The target is a DUF1311 domain-containing protein from *Acinetobacter*, and the binder is a 71-residue minibinder built from two helices joined by a short loop.

Target sequence: MRQKVIYSATLLVSSLLMSNTHAASFSCKAAKLKAEQKICYTLVLNDADVRLATTYQIVLHALPMGGRDAEKDQQFKWLKQRNACGSNTQCIQRAYQQRQQQLDLLLQERVLSHGPF

Starting binder sequence: DKELKKRKKERILKEYRKLKELFEKKFEEKIKELKKQGASEEEIEEHKEWFLDFIQFFEKEIKEALERVEQ

Helix 1 of the binder laid a charged and a greasy stretch along the target. Arg11 paired with the target's Asp47, Ile12 sat on Val50 and Glu15 lay against Arg51. Further along, Leu22, Phe23, Lys26, Phe27 and Lys30 gathered around the target's C-terminal end, mostly on Phe117. Helix 2 closed over the same end with Trp50, Phe51 and Phe54, while Phe57, Phe58 and Glu61 reached Ile58 and His61 of the target. Structures and outcomes alike were computed: each change in binding was a prediction, not a measurement.

## Mutant 1: E61Y

Glu61, near the end of helix 2, hydrogen-bonded to the target's His61 and rested against it. The replacement exchanged a short acidic side chain for a large aromatic one.

The E61Y variant was predicted to bind the target much more tightly than the parent sequence, so it became the new parent. Tyr61 left His61 and lay on the target's Thr54 and Gln57 instead. A broad, neutral ring probably suited this mixed surface better than a carboxylate.

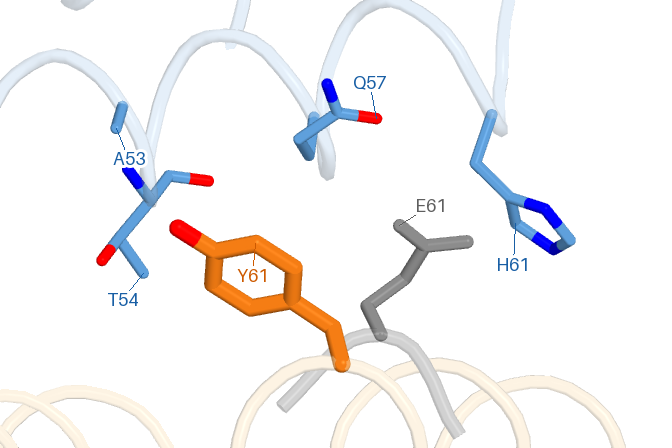
Close-up of E61Y with the old side chain in gray, the new one in orange and the target's Ala53, Thr54, Gln57 and His61 in blue. The close-ups each come from a single predicted structure, whose polar contacts are dashed; the text goes by what most predictions agree on, which may be fewer bonds.

## Mutant 2: F54N

Phe54, in the middle of helix 2, was buried against Ile58, Val111 and Phe117 of the target. The replacement put a small polar amide there.

In terms of binding the target, F54N presumably made the binder far inferior to the parent sequence, which was kept. Asn54 came only loosely near His61 and Ala62, and the whole binder shifted; Phe23 and Lys26 both lost Phe117. The likely reason is that a polar amide could not replace a ring in a greasy pocket.

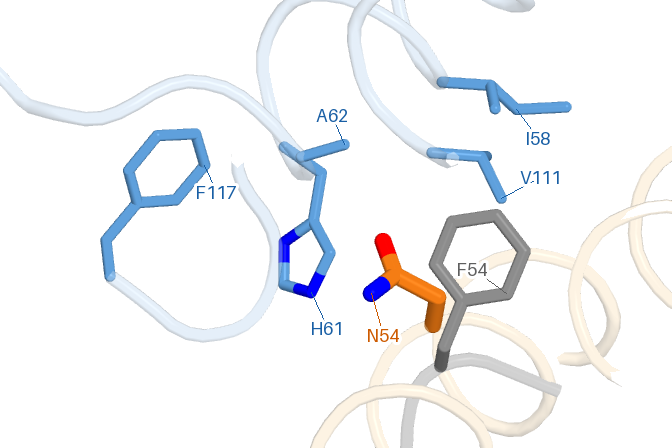
Close-up of F54N with the target's Ile58, His61, Ala62, Val111 and Phe117.

## Mutant 3: R11K/L22A/F54Y

Three replacements came together. Arg11 paired with Asp47 and also touched Val50; Leu22 sat on Leu112; Phe54 filled its pocket of Ile58, Val111 and Phe117. The new residues were a lysine, a much smaller alanine and a tyrosine.

Once the R11K/L22A/F54Y variant was considered, binding to the target was expected to decrease greatly relative to the parent sequence, which stayed in place. No reliable placement of this binder on the target was predicted, so its contacts cannot be read, and the loss cannot be pinned on any one of the three.

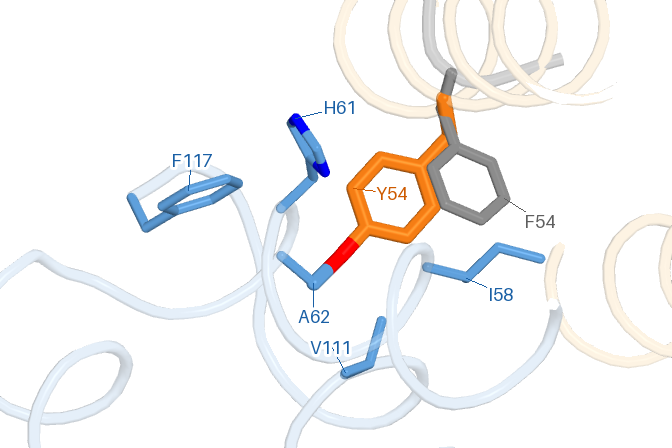
Close-up of F54Y from the triple mutant, with the target's Ile58, His61, Ala62, Val111 and Phe117.

## Mutant 4: W50F

Trp50, early in helix 2, covered Gly115 and Pro116 in the target's C-terminal tail. The replacement kept an aromatic ring but made it smaller.

Our model estimated that W50F did not change binding appreciably, and the parent sequence was retained. Phe50 still lay on Pro116 but gave up Gly115. The remaining aromatic contact with proline was probably enough.

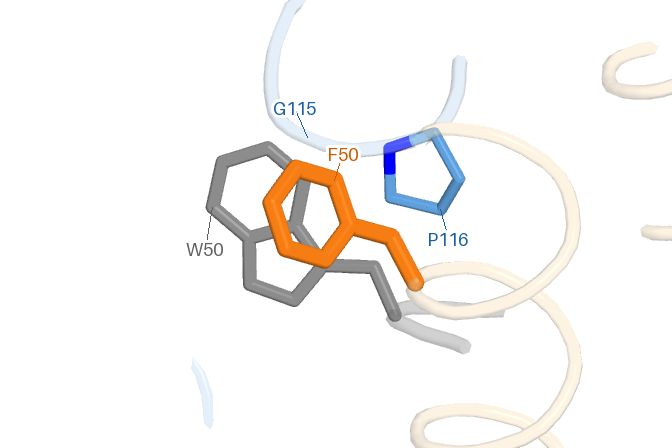
Close-up of W50F with the target's Gly115 and Pro116.

## Mutant 5: R11I

Arg11 of helix 1 formed a salt bridge with Asp47 and packed on Val50. The replacement was greasy and uncharged.

Given R11I, the model expected binding that was diminished, and the parent sequence stood. Ile11 touched Asp47, Val50 and Arg51, yet it could not pair with the acid. The binder also shifted, and although Glu15 now formed a salt bridge with Arg51, Phe23 lost Leu112 and Lys26 lost Phe117. Losing the charge pair likely contributed.

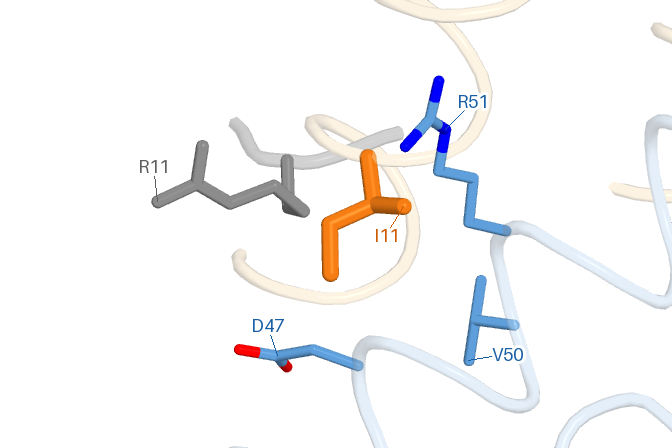
Close-up of R11I with the target's Asp47, Val50 and Arg51.

## Mutant 6: K8T/F23M/F54E

Lys8 only hovered near Asn46 of the target. Phe23 packed on Ile58, Leu112 and Phe117, and Phe54 on Ile58, Val111 and Phe117. The replacements brought a small polar residue, a flexible greasy one and an acid.

The K8T/F23M/F54E variant was predicted to bind the target less tightly than the parent sequence, which was carried on. Met23 and Glu54 each kept only Phe117, Thr8 made no firm contact, and the binder shifted. A charge placed among greasy residues is a plausible cause, but the three effects cannot be separated.

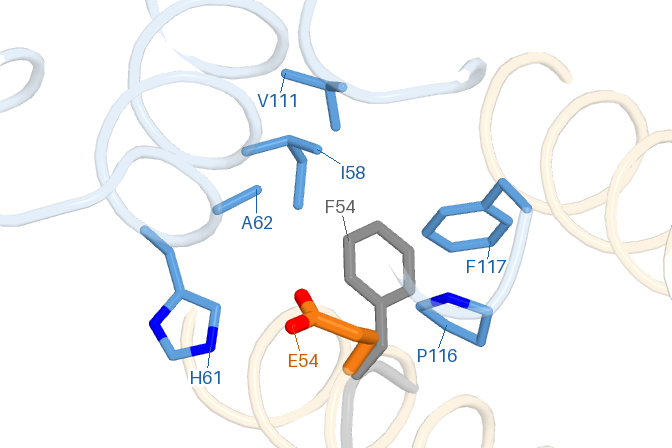
Close-up of F54E from the triple mutant, with the target's Ile58, His61, Ala62, Val111, Pro116 and Phe117.

## Mutant 7: R11Y/F54Y/F57W

This mutant again changed Arg11, with its Asp47 salt bridge, and Phe54, in its greasy pocket. It also changed Phe57, which lay on Ile58 and His61 of the target. All three new residues were aromatic.

In terms of binding the target, R11Y/F54Y/F57W presumably left the binder on par with the parent sequence, which was not replaced. Tyr11 kept its packing on Asp47 and Val50 without the salt bridge. Tyr54 held Phe117 and hydrogen-bonded to the backbone of Ile58, while Trp57 added Gln57. These contacts may have offset the lost charge pair, though only the combined result is known.

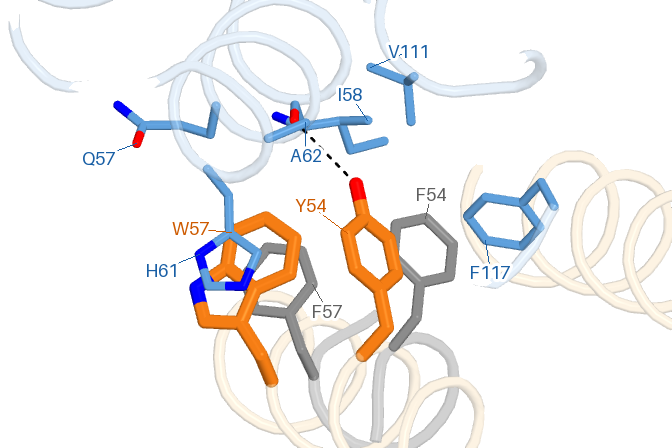
Close-up of F54Y and F57W from the triple mutant, with the target's Gln57, Ile58, His61, Ala62, Val111 and Phe117.

## Mutant 8: F27G

Phe27, in helix 1, stacked its side chain against the target's Phe117. The replacement removed that side chain altogether.

Once the F27G variant was considered, binding to the target was expected to decrease relative to the parent sequence, which remained. Gly27 made only passing contact with Pro116 and Phe117. Lost greasy surface is the simplest explanation; glycine also tends to loosen a helix.

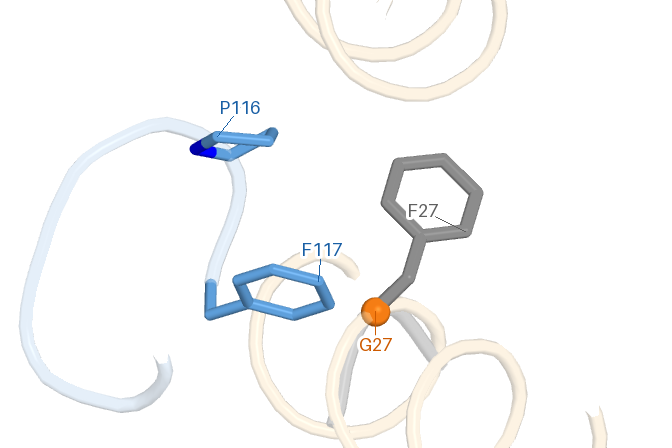
Close-up of F27G, with the old binder laid onto the new pose and the target's Pro116 and Phe117 shown.

## Mutant 9: F51Y

Phe51 of helix 2 rested on Pro116 and Phe117 of the target. The replacement added a hydroxyl to the same ring.

Our model estimated that F51Y left binding about the same, so the parent sequence continued. Tyr51 touched the same two residues. The shared ring probably did most of the work, with the hydroxyl tolerated.

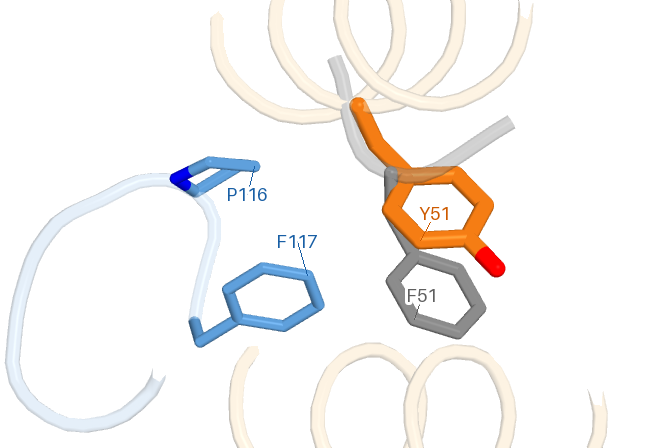
Close-up of F51Y with the target's Pro116 and Phe117.

## Mutant 10: L19A

Leu19, in helix 1, lay near Thr54 and Ile58 of the target without firm contact. The replacement trimmed it to a methyl group.

Given L19A, the model expected binding that was strongly diminished, and the parent sequence was kept. Ala19 stayed loosely near Ile58, and Phe54 of the binder lost its contact with that same residue. Such small changes do not fully explain so large a loss; a poorer fit between the helices is possible.

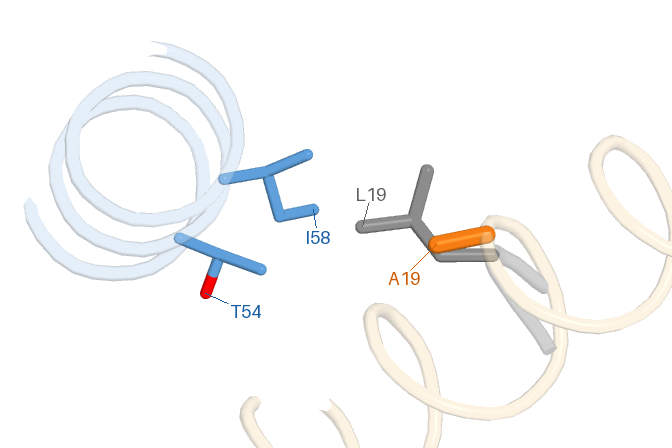
Close-up of L19A with the target's Thr54 and Ile58.

## Mutant 11: F54I

Phe54, still packed on Ile58, Val111 and Phe117, was changed once more, this time to a greasy residue without a ring.

The F54I variant was predicted to bind the target much less tightly than the parent sequence, which was unchanged. Ile54 reached only Ala62, the binder shifted, and Phe23 lost Phe117. Greasiness alone was apparently not enough; the size and shape of the ring probably mattered too.

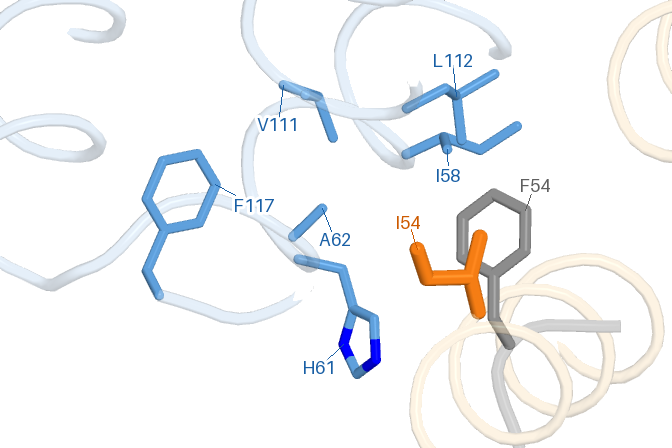
Close-up of F54I with the target's Ile58, His61, Ala62, Val111, Leu112 and Phe117.

## Mutant 12: R7E

Arg7, near the start of helix 1, packed on Leu43 of the target and formed a salt bridge with Asp47. The replacement reversed its charge.

In terms of binding the target, R7E presumably made the binder far inferior to the parent sequence, which was retained. Glu7 still touched Leu43, but the salt bridge was gone. An acid near Asp47 would be expected to repel it.

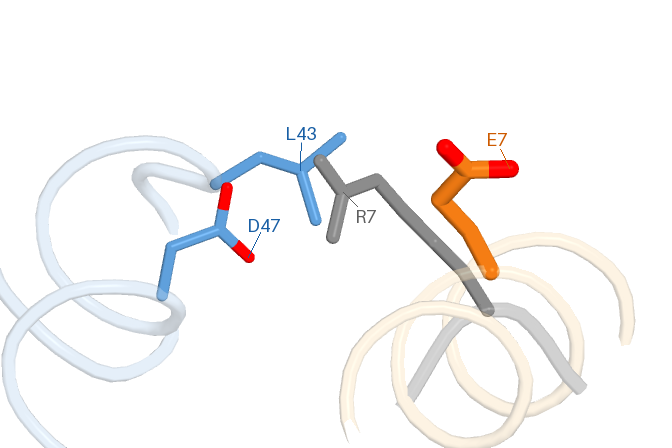
Close-up of R7E with the target's Leu43 and Asp47.

## Mutant 13: R11W

Arg11, paired with Asp47 and touching Val50, was replaced by the bulkiest aromatic residue.

Once the R11W variant was considered, binding to the target was expected to decrease sharply relative to the parent sequence, which held its place. No dependable arrangement of the complex was predicted, so there are no contacts to interpret. Lost charge and added bulk are both possible causes.

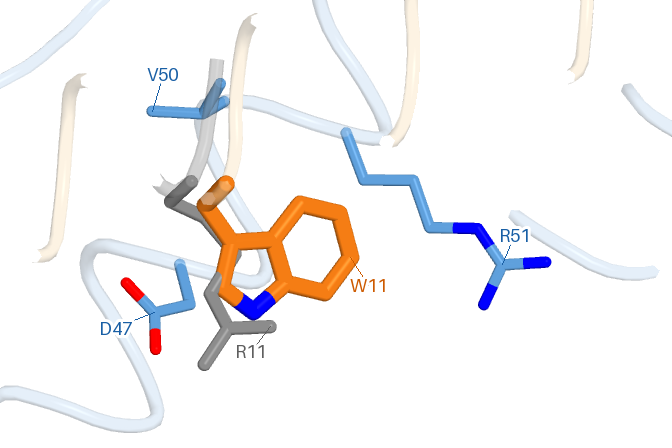
Close-up of R11W with the target's Asp47, Val50 and Arg51.

## Mutant 14: K8R

Lys8, in the first turns of helix 1, came close to the target's Asn46 without settling on it. The replacement kept the positive charge on a longer, more branched group.

Our model estimated that K8R boosted binding, and this variant became the new parent. Arg8 hydrogen-bonded to Asn46, formed a salt bridge with Asp49 and packed on Val50. Arginine's reach and its capacity for several polar contacts likely explain the gain.

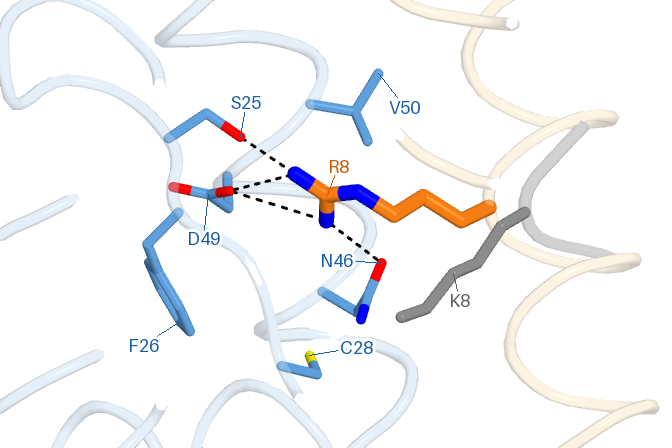
Close-up of K8R with the target's Ser25, Phe26, Cys28, Asn46, Asp49 and Val50.

## Mutant 15: W50H/F57S/Q71E

Trp50 covered Gly115 and Pro116, Phe57 packed on Ile58 and His61, and Gln71, at the binder's end, lay loosely near Lys29 of the target. The replacements were a smaller ring, a tiny polar residue and an acid.

Given W50H/F57S/Q71E, the model expected binding that was much diminished, so the K8R parent sequence was kept. His50 held Pro116, Ser57 had no lasting contact with the target, and Glu71 remained loose. Losing the ring at position 57 is a likely contributor, but the edits were not tested apart.

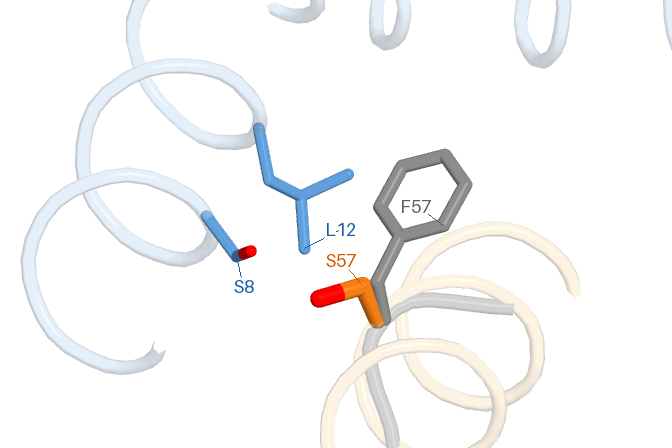
Close-up of F57S from the triple mutant, with the old binder laid onto the new pose and the target's Ser8 and Leu12 shown.

## Mutant 16: R7H/Q56A/R68A

Arg7 packed on Leu43 and paired with Asp47 of the target. Gln56 and Arg68, both in helix 2, had no lasting contact with it. The replacements were a histidine and two alanines.

The R7H/Q56A/R68A variant was predicted to bind the target more tightly than the parent sequence, and it became the new parent. His7 kept Leu43 and both packed on and hydrogen-bonded to Asp47, while Ala56 and Ala68 stayed clear of the target. Histidine probably preserved the useful polar contact, but the gain belongs to all three edits together.

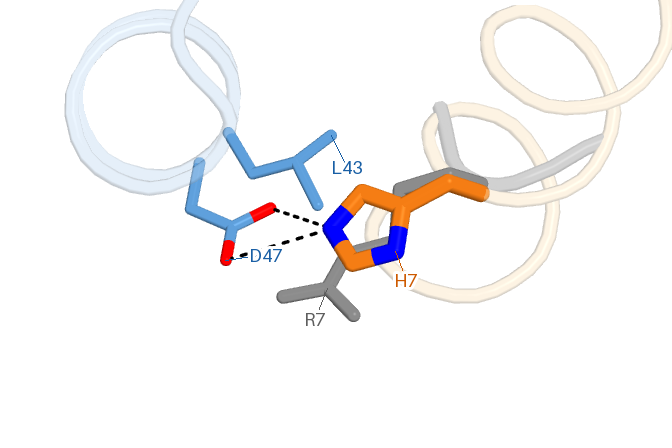
Close-up of R7H from the triple mutant, with the target's Leu43 and Asp47.

## What this target wants from a binder

The best design overall was this last one, carrying E61Y, K8R and R7H/Q56A/R68A, and its predicted gain over the start was large.

Final binder sequence: DKELKKHRKERILKEYRKLKELFEKKFEEKIKELKKQGASEEEIEEHKEWFLDFIAFFEKYIKEALEAVEQ

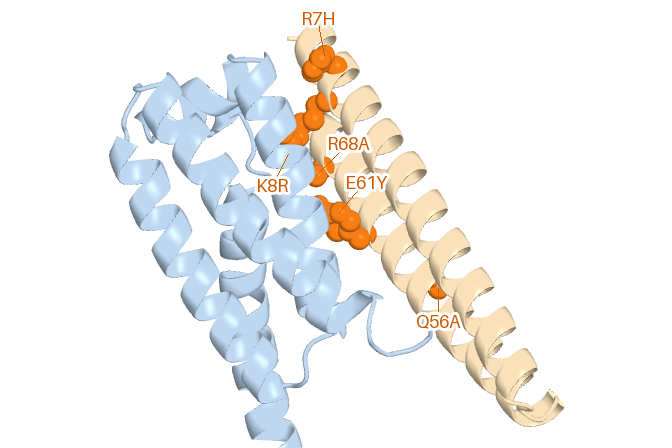
The whole final complex, with the target in pale blue, the binder in pale orange and the side chains that differ from the start as orange spheres.

The predictions favor a greasy, aromatic core around the target's Ile58, Val111, Leu112 and Phe117. Position 54 matters most clearly: phenylalanine suits it, while asparagine and isoleucine were each heavily penalized alone. Tyrosine there appeared in one level and one failed combination, so it remains uncertain. Phe27 should keep its bulk, and Leu19 should not be trimmed, even though its contacts are slight. At positions 50 and 51, another aromatic ring can serve.

At the other end, the target's Asp47 and Asp49 favor polar or positively charged partners. Arginine suits position 8, and an acid at position 7 should be avoided; histidine there is promising but was tested only alongside other edits. Arginine is the safest choice at position 11, where isoleucine and tryptophan each did worse. At position 61, tyrosine over Thr54 and Gln57 is favored over glutamate.